User: How does a nanobody grip a mostly helical surface where glutamates mingle with basic and hydrophobic side chains, and water competes for every charge? The target is a thioredoxin family protein from Bacteroidota.

Target: MTTEMLQLTLDATASSKAILVYFFSDHCAPCQSLRPKVDALLKEEFPQMKLMLIDSEKHPEVTAHFQVFANPTLLVYFEGHEHYRLSKYVSIPQLETAVERPYSLLFDN

Starting nanobody: EVQLVESGGGLVQTGDSLRLSCAASGSDVGIVAMAWFRQAPGKQRELVARVGIPGYTRYADFAKVRFTISRDTAKQTVYLQMSSLRPEDTAVYYCAVREDATRYWGQGTQVTVSS

Backbone model:
């Protein structure tokens, strides 16, 4: 199961055109406040960007592999490559700025 | 709370141009995206065009050639330049803005294109 989550995450980041990997924990109040805002942003503004949620407390092997040291941490992936990461004091404007250009280049023909 | 003031709609003839304007005020944390939607009678509201940060635009297929969205960040105002209007463009046009997680809507402005 633990090895399985790391493999699933590696496969998702490698195969997806655009994916946001969101690391959280139940003890992270900012994570819980931020999550519905991220959901709304992606659904409404970046609908072709996938969202993958990783519980950092349940999957330390995933956090170790991606060198995630704080919650929340959001990894912004395009075409198998990490373009940006946001940690700790994440805001919606920061996330939109990180996503907007590469998303537009990839999906605006 | 964000307030939106729309203007520029009206009755025009096929082939005419119109420019819609929408001014946003009352933002505490800043506007991240501004957009125009439209809703024709009996249809669902649909995106026309969107401009985000730092100014990247997206258009619905029907709008790509004939419509241009632009933004004046200093005035927090979004514009929609509509050219070569057709009767099928007849709709109520709504301004929408996003502040943080919340999307706010204007009251709408009617655009009617006659033959």

Reply: It has to repay the cost of displacing that water, and the starting design has no convincing docked arrangement. All structures and outcomes here are computed, and only experiments could confirm them. Numbering runs sequentially along each chain, not by an antibody scheme.

User: Does binding rise after I53N?

Reply: Yes, it is predicted to rise. The nanobody now docks, with N53 in CDR2 grazing target E96 and E100. An amide probably suits those carboxylates better than a hydrocarbon does. This becomes the working design.

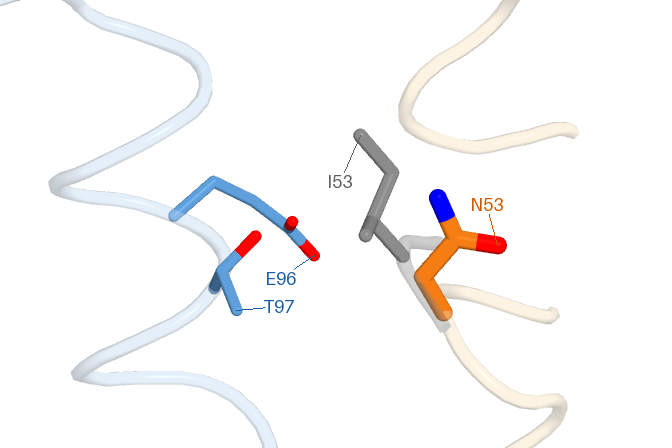
I53N near target E96 and T97, with the old side chain gray, the new one orange and target residues blue. The close-ups each come from a single predicted structure, whose polar contacts are dashed; the text counts only contacts that most of the models share.

User: Would a variant with I31T and N53I outcompete the working design?

Reply: No, it is predicted to lose badly. I31 in CDR1 has no lasting contact to give up, but isoleucine returns beside target E96 and E100, and docking becomes uncertain. That reversal is the likelier cause, though I31T is not tested alone.

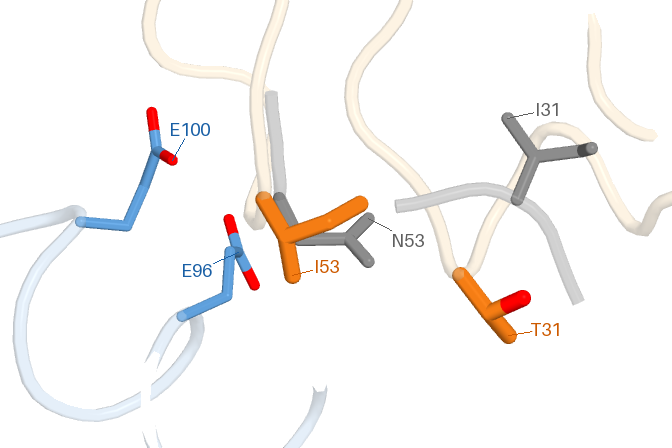
N53I and I31T overlaid on the earlier pose, with target E96 and E100.

User: Rate R58E as positive, negative or null for affinity.

Reply: Strongly negative, by prediction. R58 in CDR2 forms salt bridges with target E100 and D108, hydrogen-bonds to the backbone of E45, and rests against F46 and Y103. Reversing its charge probably brings repulsion, and no reliable complex remains.

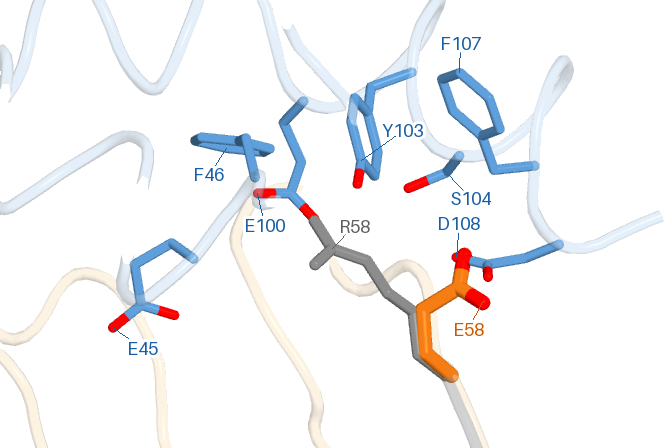
R58E overlaid on the earlier pose, near target E45, F46, E100 and D108.

User: Sort R50G: stronger binder, weaker binder or no change?

Reply: A much weaker binder, as modelled. R50 in CDR2 bridges target E45 and E100. Glycine offers neither charge nor reach, which may be why the variant finds no settled position.

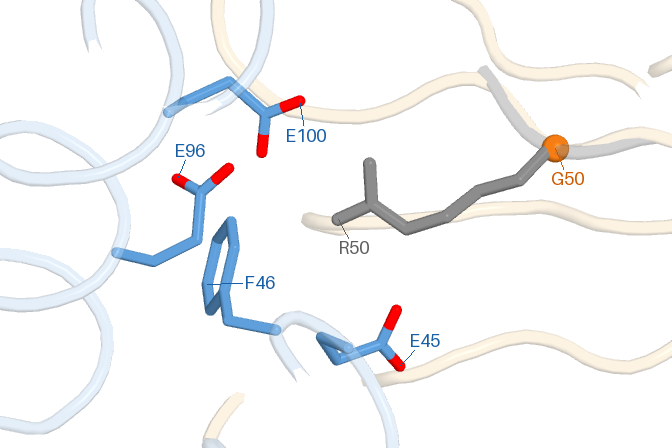
R50G overlaid on the earlier pose, near target E45, E96 and E100.

User: Tell me what A101L does to affinity.

Reply: It sharply lowers predicted affinity. Binder A101 in CDR3 sits against target K37, and with leucine the docking is unresolved. The space may be too tight for a larger side chain.

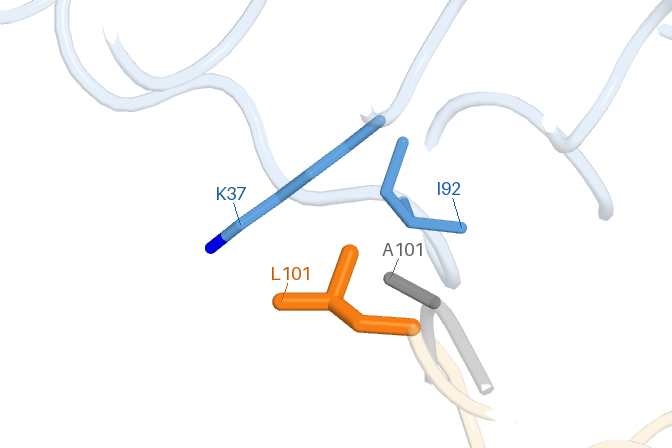
A101L overlaid on the earlier pose, near target K37 and I92.

User: Does R98M hurt or help binding?

Reply: Neither, in the prediction, so R98 stays. Methionine at this CDR3 position still lies against target E44 and E45, but gives up arginine's salt bridges to them and its contact with L41. Binder A101 gains target I92, while binder R50 and R58 shed some contacts. Packing may matter more than charge here.

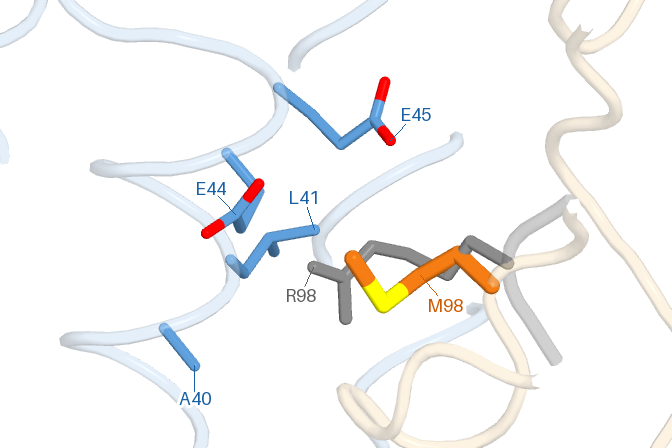
R98M beside target A40, L41, E44 and E45.

User: Determine whether binding rises after P54E.

Reply: Yes, computed binding rises, and E54 joins the working design. Proline has no stable contact, whereas glutamate lies against target T97 and E100. Binder residues 53 to 55 gain backbone hydrogen bonds to target E100, and binder R50 switches from that residue to E96. Removing proline frees a backbone NH, which may outweigh adding an acid near acids.

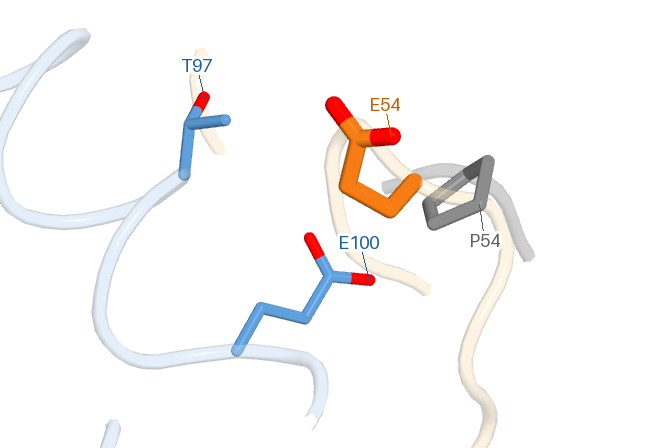
P54E beside target T97 and E100.

User: Would Y56D with T57Y outcompete the working design?

Reply: No, it is expected to lose heavily, with no dependable docking. Y56 in CDR2 lies across target E100, R101 and S104 and hydrogen-bonds to R101, while binder T57 only brushes S104 and D108. Trading the ring for an acid and crowding position 57 could each be responsible.

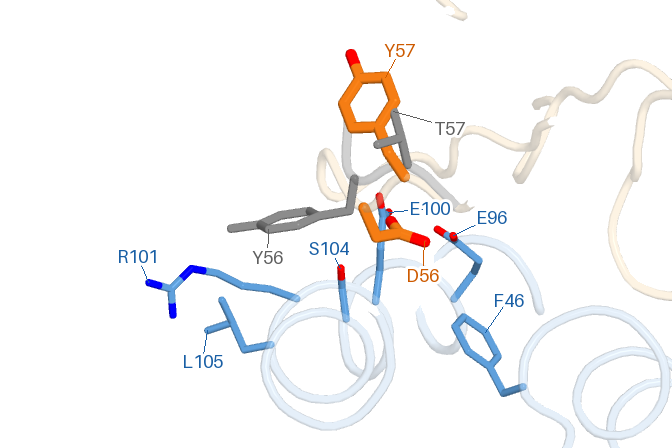
Y56D and T57Y overlaid on the earlier pose, near target E100, R101 and S104.

User: How does R103H rate for affinity?

Reply: Very negative, the prediction suggests. Binder R103 in CDR3 pairs with target E45 and hydrogen-bonds to the backbone of E44. Histidine, shorter and mostly neutral, probably cannot do the same, and the complex loses definition.

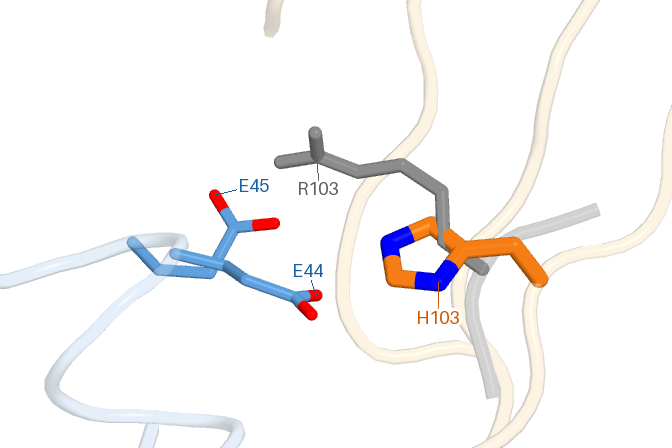
R103H beside target E44 and E45.

User: Sort R50Y, G52K and T57H together: stronger, weaker or unchanged?

Reply: Far weaker, as computed, with no clear placement. Tyrosine cannot keep R50's salt bridges to target E45 and E96. Binder G52 skims target E96 and E100, so lysine may crowd there, and T57 is peripheral. Losing R50 is a plausible cause, but this step does not separate the mutations.

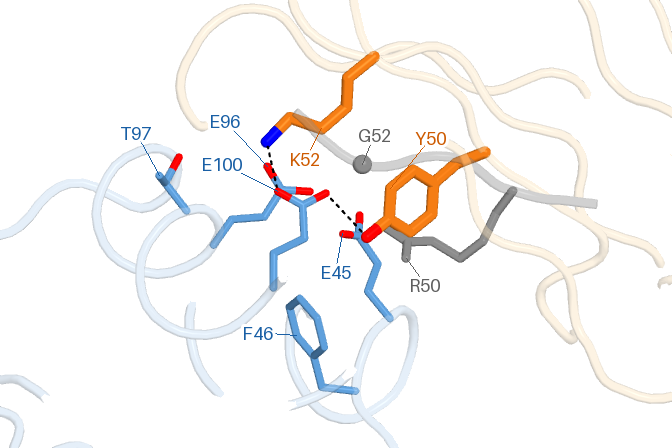
R50Y and G52K near target E45, E96 and E100.

User: What do R50H and R103K do to affinity?

Reply: They lower it greatly in the model, leaving docking uncertain. Both arginines pair with target E45. Histidine largely drops the charge, and lysine keeps it without arginine's broad hydrogen-bonding group, so either may contribute.

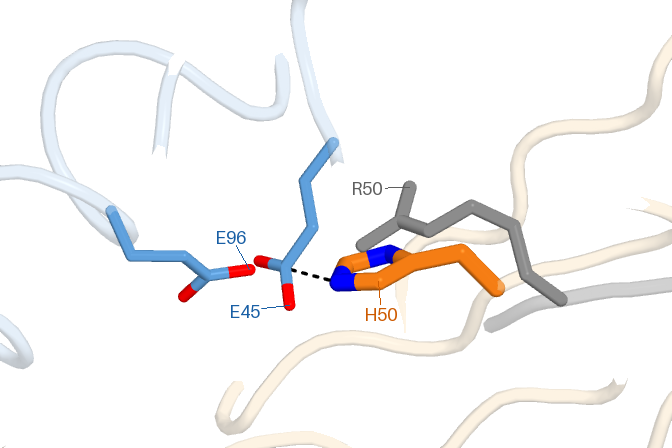
R50H beside target E45 and E96.

User: Say whether I31L, E54A and D100E together hurt or help.

Reply: They help predicted binding, and all are carried forward. L31 still has no regular partner. A54 loses glutamate's packing but keeps the backbone bond to target E100. The binder's own E100, in CDR3, pairs with target K37 as aspartate does. Binder A33, R98 and R103 gain interactions with target E45, A40 and E44, respectively. No single mutation can take the credit.

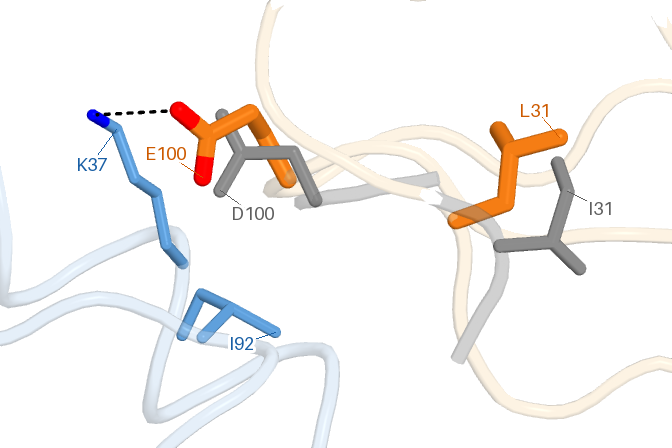
D100E and I31L with target K37 and I92.

User: Does binding rise after Y56N, T57I and R98Y?

Reply: No, modelled binding falls steeply, and no trustworthy arrangement emerges. The variant removes Y56's ring from target R101 and S104, makes the marginal position 57 hydrophobic, and puts a rigid ring where R98 meets target E44 and E45. Y56 is again a suspect, though it is never changed alone.

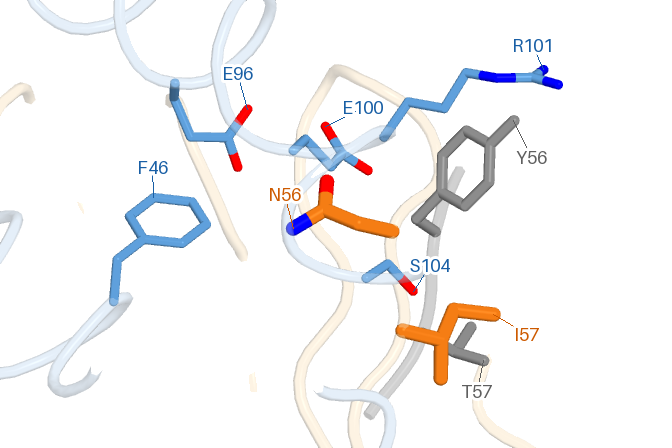
Y56N and T57I overlaid on the earlier pose, near target E100, R101 and S104.

User: Would A33G with A54E outcompete the working design?

Reply: Yes, it is predicted to, and both mutations are kept. E54 again lies against target T97 and E100. In CDR1, G33 only grazes target E45, where alanine fits closely, and binder R50 now settles against that glutamate. Binder R103 loses its salt bridge to target E44. Restored packing or extra room for R50 could explain the gain.

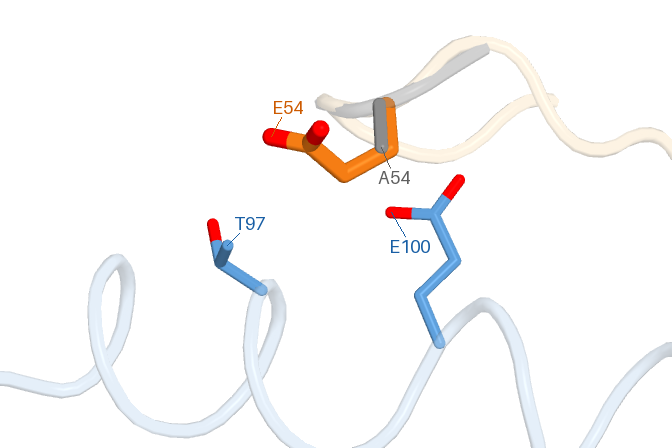
A54E beside target T97 and E100.

User: Rate the binder mutation E100D for affinity.

Reply: Most likely null, by prediction, so glutamate stays. Either acid rests against target K37 and forms the salt bridge, suggesting that this difference in length matters little.

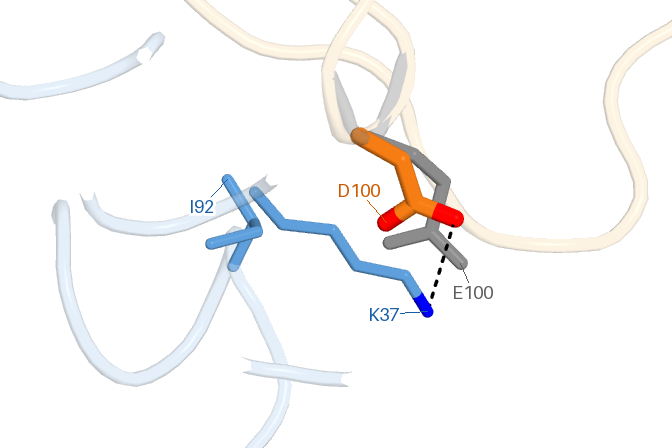
Binder E100D near target K37 and I92.

User: Which bin takes N53G: stronger, weaker or no change?

Reply: Weaker, as predicted, so N53 stays. Glycine keeps the backbone bond to target E100, and both it and binder G33 gain backbone bonds to E96. The contacts do not explain the decline, though a floppier loop might.

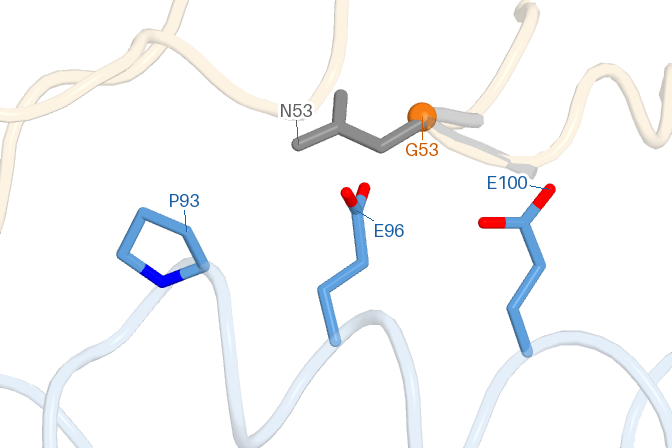
N53G near target P93, E96 and E100.

User: Which design is best overall, and what does this target want?

Reply: The best carries I31L, A33G, I53N, P54E and D100E: EVQLVESGGGLVQTGDSLRLSCAASGSDVGLVGMAWFRQAPGKQRELVARVGNEGYTRYADFAKVRFTISRDTAKQTVYLQMSSLRPEDTAVYYCAVREEATRYWGQGTQVTVSS

It is predicted to bind far better than the start, with a confidently modelled interface.

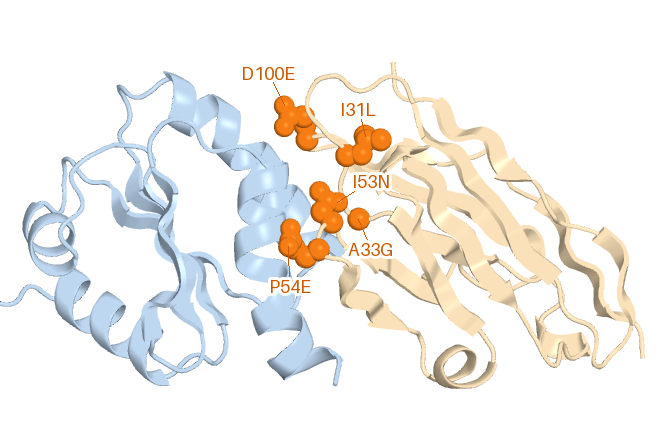
The final complex, target pale blue and binder pale orange, with side chains that differ from the start as orange spheres.

The predictions favor arginines at binder positions 50, 58 and 103, facing target E45, E96 and D108. They favor a CDR2 backbone that hydrogen-bonds to target E100, with asparagine at 53, glutamate or alanine at 54, and probably tyrosine at 56. Target K37 suits either acid at binder position 100 and a small residue at 101. Position 98 accepts arginine or methionine, and binder V32, never varied, covers target I92, P93 and E96. The predictions argue against replacing the arginines at 50, 58 or 103, and against isoleucine or glycine at 53, proline at 54 and leucine at 101.